A binder for the helix-turn-helix protein of Desulfitobacterium had to suit a chemically mixed surface. Its helices exposed hydrophobic side chains among acidic and polar ones, while the neighbouring loops offered basic residues and open backbone. All structures and outcomes described here were computed rather than measured.

The target sequence: MIKIDAVTIGKNITARREQLNMSIEYLAQKTGITLKRIKQIEAGEKRPNIAPLARIAWALEITIEELLTVEQTTATKVLYNIAQSHEKSTEE

The starting nanobody, numbered sequentially like the target: QVQLQESGGGLVQAGDSLRLSCTTSGSILFVLFWGWFRQAPGEEREFGASINAIRRTVYADSVKGRFTISRDNAKNTVYLQMNSLKAEDTAVYYCAALAVLPGLDTYYNAYWGQGTQVTVSS

At the outset, the binder's Phe33, Phe37, Ala96, Leu98 and Trp112 gathered around the target's Leu79. CDR1 and CDR2 lay near the target's Glu65, and CDR3 ran along its N-terminus. A script chose the edits, and each trial was compared with the baseline, the best design up to that point.

The first trial put serine in place of Asp105 and aspartate in place of Tyr107, both in CDR3. For predicted binding, the pair was beneficial. Position 105 only grazed the target, before and after. Asp107 kept the tyrosine's contacts with the target's first three residues and added salt bridges to its Lys3 and Arg47. That charge pairing plausibly outweighed the loss of some backbone hydrogen bonds at the binder's Thr106. Both edits entered the baseline.

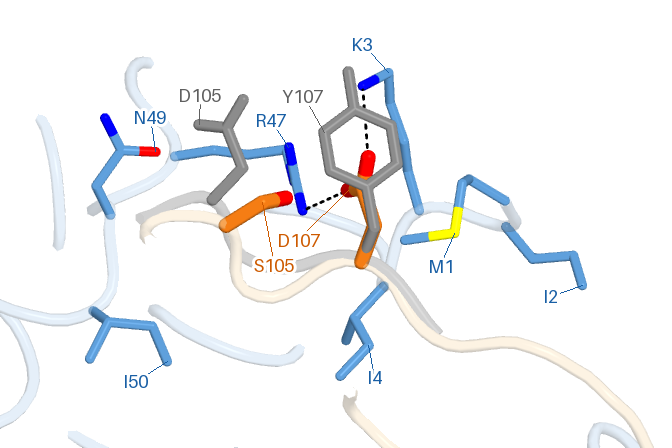
Aspartate in place of Tyr107 and serine in place of Asp105 near the target's Lys3, Arg47 and Asn49, with old side chains gray, new ones orange and target residues blue. Only one of the repeated predictions is pictured each time, with dashes for its possible hydrogen bonds; some don't hold up in repeat predictions, and the text doesn't count them.

The next variant carried isoleucine in place of Leu32 in CDR1 and phenylalanine in place of Leu104 in CDR3. The computed verdict was stabilizing. Ile32 still met the target's Ile4 and Glu65 but gave up Leu68 and Val70, while Phe104 kept the backbone hydrogen bond to the target's Ile50. These contacts did not explain the gain. Both edits were carried forward.

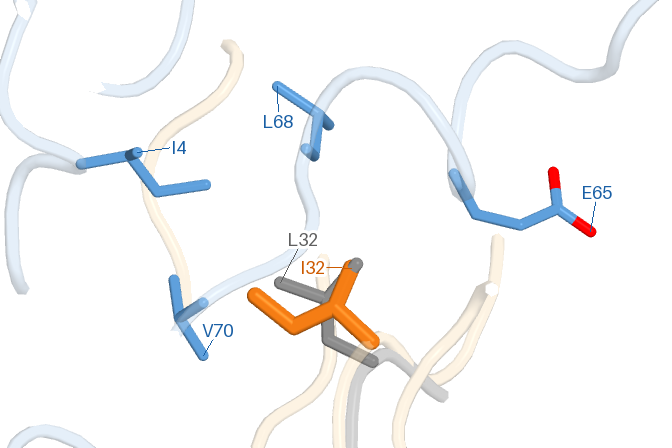
Isoleucine in place of Leu32, beside the target's Ile4, Glu65, Leu68 and Val70.

Glycine in place of both Asp107 and Tyr108 greatly destabilized the modelled complex. The salt bridges vanished, as did the ring's packing against the target's Ile2 and Ile4, although the backbone hydrogen bond to Ile2 survived. Backbone pairing alone was apparently insufficient, and glycine may also have loosened the loop. The baseline stood.

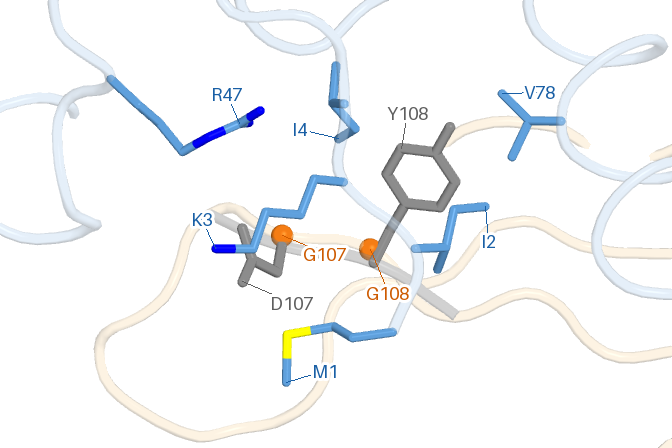
Glycine in place of Asp107 and Tyr108, near the target's Ile2, Lys3, Ile4 and Arg47.

With histidine in place of Arg56 in CDR2 and arginine in place of Asn109 in CDR3, the variant was predicted to bind far less strongly than the baseline. His56 gained a hydrogen bond involving backbone with the target's Gln72. Arg109, however, lost the asparagine's bond to the backbone of the target's Met1, perhaps being too long for so close an approach. Neither edit was kept.

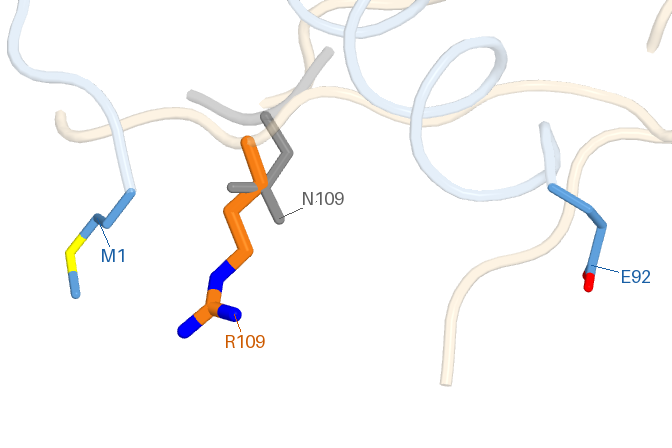
Arginine in place of Asn109, with the target's Met1 and Glu92.

Methionine in place of Leu98 and tryptophan in place of Tyr108, both in CDR3, pointed to a large loss of predicted affinity. Met98 exchanged the target's Leu79 for Val78. Trp108 touched more of the target but lost the backbone hydrogen bond to Ile2, suggesting that the larger ring displaced the loop. The pair was discarded.

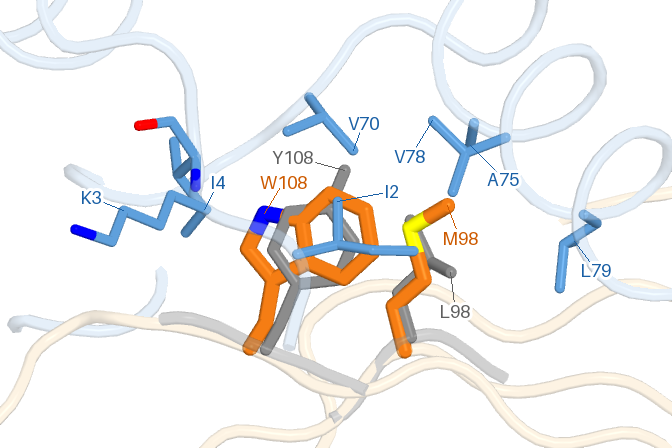
Tryptophan in place of Tyr108 and methionine in place of Leu98, near the target's Ile2, Ile4, Val78 and Leu79.

Given isoleucine in place of Ser50 in CDR2 and leucine in place of Tyr108, the binder was expected to hold the target much more loosely. Leu108 preserved the tyrosine's contacts. The new isoleucine reached the target's Ala75, where serine had only brushed Gln72, and the binder's Phe33 lost the target's Leu79. Crowding at position 50 was one possible cause. The baseline was unchanged.

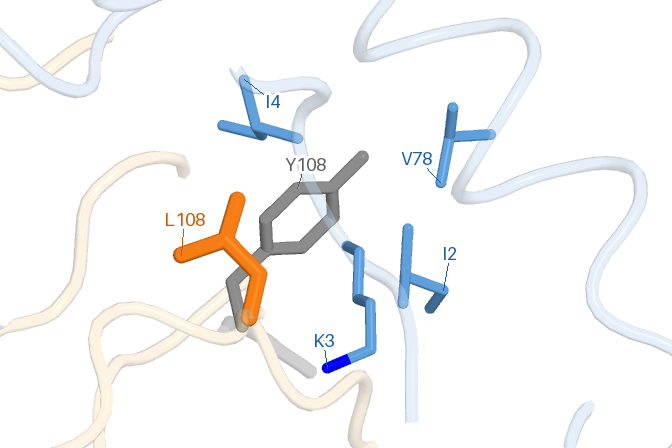
Leucine in place of Tyr108, beside the target's Ile2, Lys3 and Ile4.

Isoleucine in place of Phe30 in CDR1, together with lysine in place of Ala53 in CDR2, was strongly detrimental to predicted binding. Phe30 had covered the target's Ile64, Glu65 and Leu68, and Ala53 had rested against Glu65. The variant could not be placed reliably, so its contacts were unknown, but offering lysine to a glutamate did not rescue it. It was set aside.

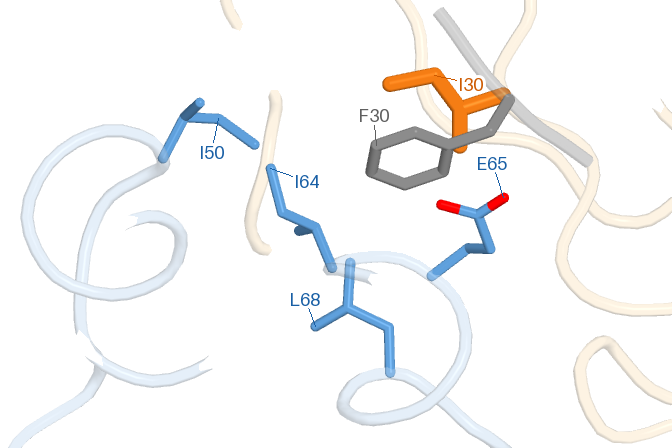
Isoleucine in place of Phe30, overlaid on the earlier pose near the target's Ile64, Glu65 and Leu68.

For proline in place of Val31 in CDR1 and valine in place of Ala53, the computed verdict was severely destabilizing. Again no trustworthy pose emerged. Val31 had made no lasting contact, but proline could have distorted its loop, or a branched side chain at 53 could have crowded the target's Glu65. Both edits were dropped.

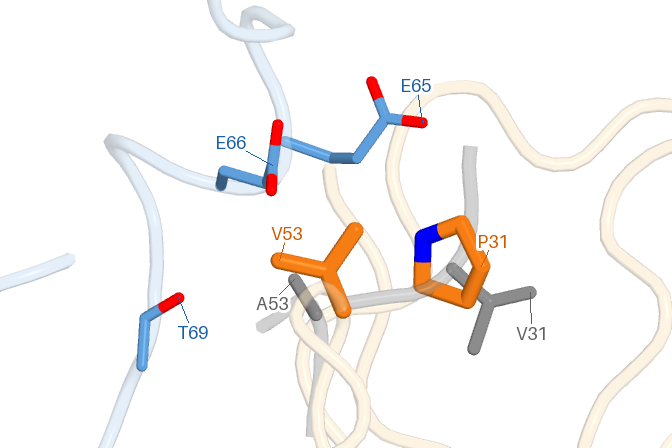
Valine in place of Ala53 and proline in place of Val31, overlaid on the earlier pose near the target's Glu65, Glu66 and Thr69.

Asparagine in place of Phe33 in CDR1 and serine in place of Asn109 markedly destabilized the modelled complex. Asn33 hydrogen-bonded to the target's Gln72 but abandoned Leu79, and Ser109 lost the bond to its Met1. New polar contacts seemed a poor exchange for hydrophobic cover and the N-terminal anchor. The baseline remained.

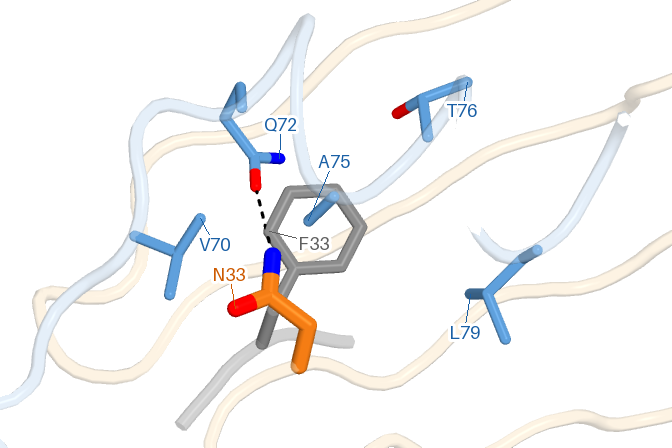
Asparagine in place of Phe33, near the target's Gln72, Ala75 and Leu79.

A variant with phenylalanine in place of Ile32 and threonine in place of Phe104 was predicted to bind much less strongly. Position 32 still touched the target's Ile4 and Glu65, and position 104 kept its backbone bond, so the contacts at the edited sites left the loss unexplained. Neither edit was retained.

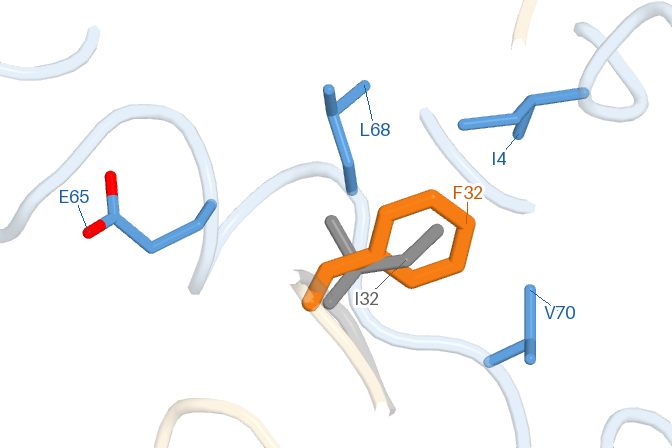
Phenylalanine in place of Ile32, beside the target's Ile4 and Glu65.

Phenylalanine in place of both Ile32 and Asn52 signalled a loss of predicted affinity. In CDR2, Phe52 spread over the target's Thr69, Val70 and Gln72, where asparagine had made only glancing contact. Phe32 again found no new partner. Its presence in two weaker variants cast suspicion on the ring without isolating it, and the baseline stood.

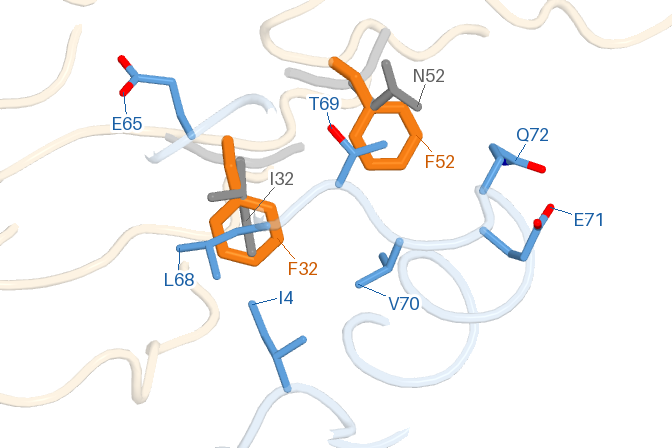
Phenylalanine in place of Ile32 and Asn52, near the target's Ile4, Glu65, Thr69, Val70 and Gln72.

With aspartate in place of both Asn52 and Asn109, the modelled binder held on about as tightly as the baseline. Asp52 gained a hydrogen bond to the target's Thr69. Asp109, close to asparagine in size and shape, kept the bond to the target's Met1 that arginine and serine had lost. Lacking an advantage, the pair was not adopted.

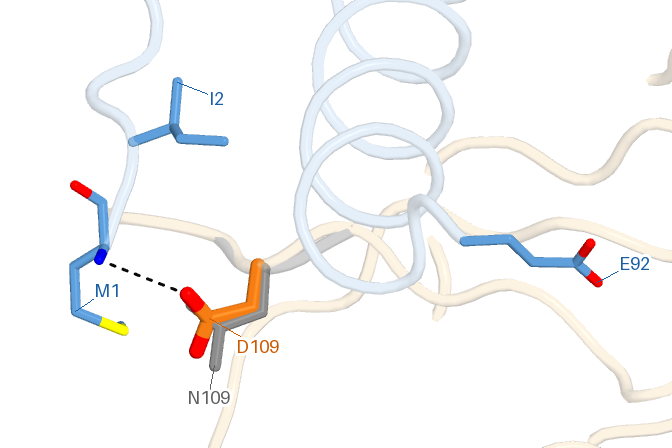
Aspartate in place of Asn109, near the target's Met1 and Ile2.

Arginine in place of Ser50 and glutamate in place of Asp107 proved highly detrimental to computed binding, and left no dependable pose. Glutamate preserved the charge facing the target's Lys3 and Arg47 but lengthened its reach, while arginine added considerable bulk near the target's Gln72. Either might have been responsible, and neither was kept.

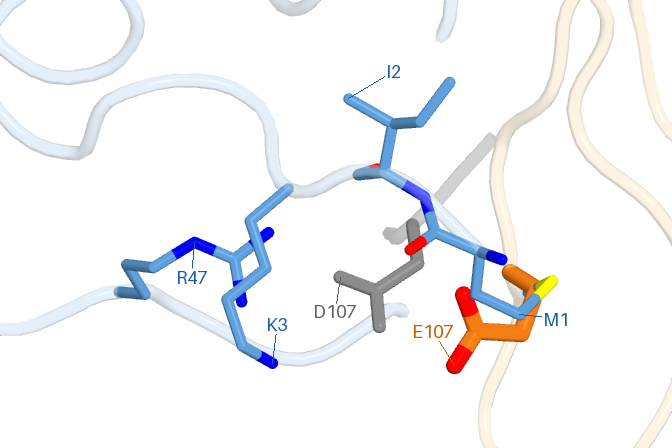
Glutamate in place of Asp107, overlaid on the earlier pose near the target's Lys3 and Arg47.

For leucine in place of Phe30 and tyrosine in place of Thr106, the predicted verdict was destabilizing. Leu30 lost the target's Ile64 and Leu68. Tyr106 reached the target's Ile9 and Leu53 and bonded to the backbone of Pro48, but the hydrogen bond to Arg47 disappeared, as did the backbone bond made by the binder's Phe104. The added packing apparently did not repay these losses, so the baseline stayed.

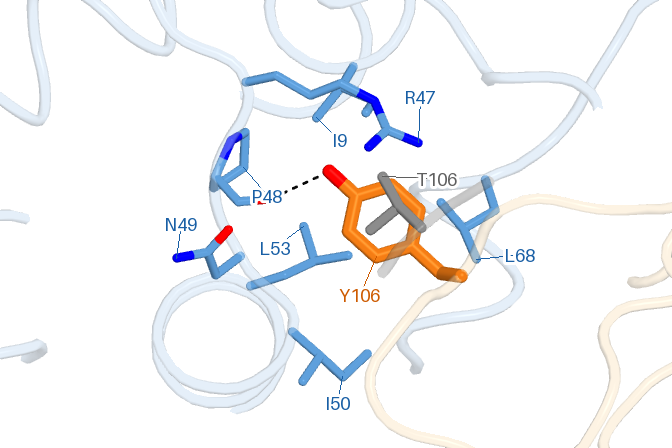
Tyrosine in place of Thr106, among the target's Ile9, Arg47, Pro48, Ile50 and Leu53.

Leucine in place of Ile54 in CDR2 and phenylalanine in place of Tyr111 in CDR3 left the modelled complex about as stable as before. Leu54 met the same target residues, Glu66 and Thr69, and position 111 still only skimmed the target's Leu79. These conservative edits were not carried forward.

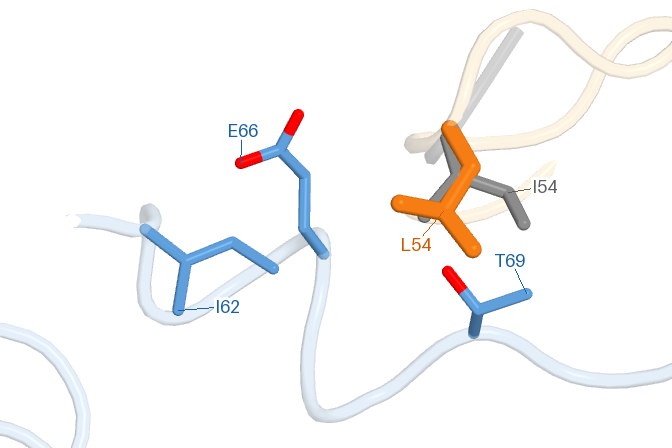
Leucine in place of Ile54, beside the target's Glu66 and Thr69.

With valine in place of Ala96 in CDR3 and phenylalanine in place of Tyr111, the variant was expected to bind far less strongly. Val96 still touched the target's Leu79, but the binder's Trp112 lost its hydrogen bond to that residue's backbone. Since Phe111 had just appeared in a neutral pair, excess bulk at 96 was the likelier cause. Both edits were rejected.

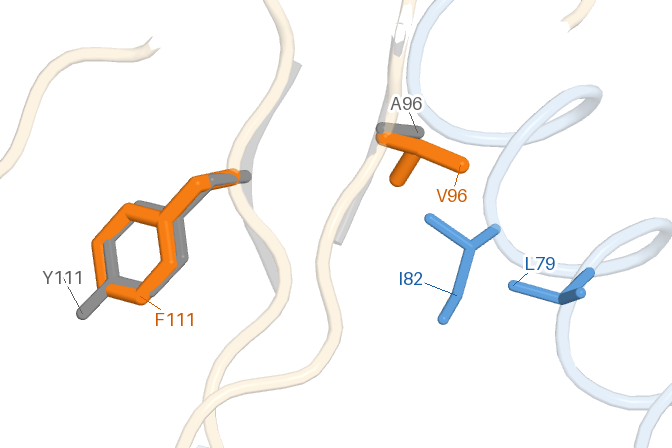
Valine in place of Ala96 and phenylalanine in place of Tyr111 near the target's Leu79 and Ile82, with the old binder overlaid on the new pose.

Isoleucine in place of Val31 and glutamine in place of Ser50 indicated a large loss of computed affinity. Position 31 remained without a stable partner. Gln50 pressed against the target's Gln72, while the binder's Ile32, Phe37 and Ile54 each lost a contact. Every larger residue tried at 50 had accompanied a steep decline, suggesting limited room. The baseline was retained.

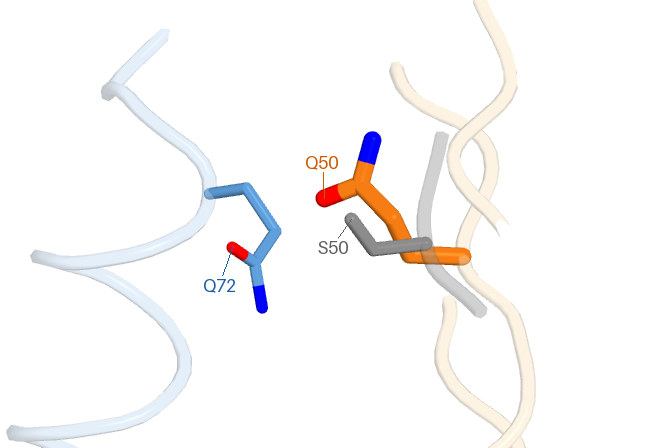
Glutamine in place of Ser50, beside the target's Gln72.

The best design therefore came from the second trial. It carried Ile32, Phe104, Ser105 and Asp107, had a confidently modelled interface, and was predicted to bind better than the starting nanobody.

Its sequence: QVQLQESGGGLVQAGDSLRLSCTTSGSILFVIFWGWFRQAPGEEREFGASINAIRRTVYADSVKGRFTISRDNAKNTVYLQMNSLKAEDTAVYYCAALAVLPGFSTDYNAYWGQGTQVTVSS

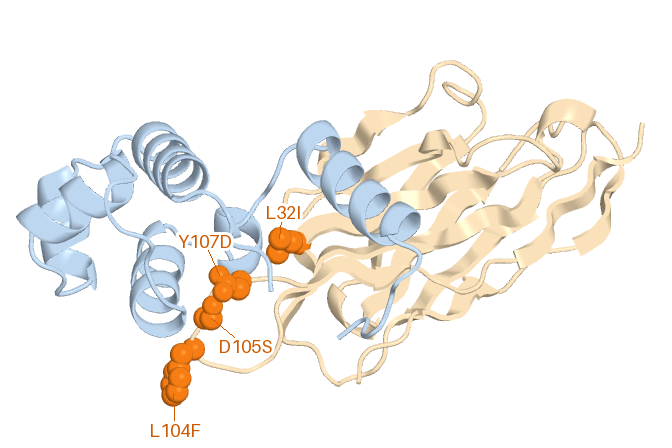
The final complex, with the target pale blue, the binder pale orange and side chains that differ from the start as orange spheres.

Because edits came in pairs, preferences at single positions remained inferences. The predictions favored hydrophobic cover of the target's Leu79 by the binder's Phe33, Phe37, Leu98 and Trp112, with Phe30 over the target's Ile64 and Leu68 and an aliphatic residue at 32. Along CDR3, they favored a backbone bond from position 104, threonine at 106, aspartate at 107 facing the target's Lys3 and Arg47, tyrosine at 108 against its Ile2 and Ile4, and asparagine or aspartate at 109 bonded to its Met1. They disfavored enlarging the binder's Ser50, Ala53 or Ala96, replacing its interface aromatics with smaller side chains, and buying extra packing at the cost of backbone hydrogen bonds.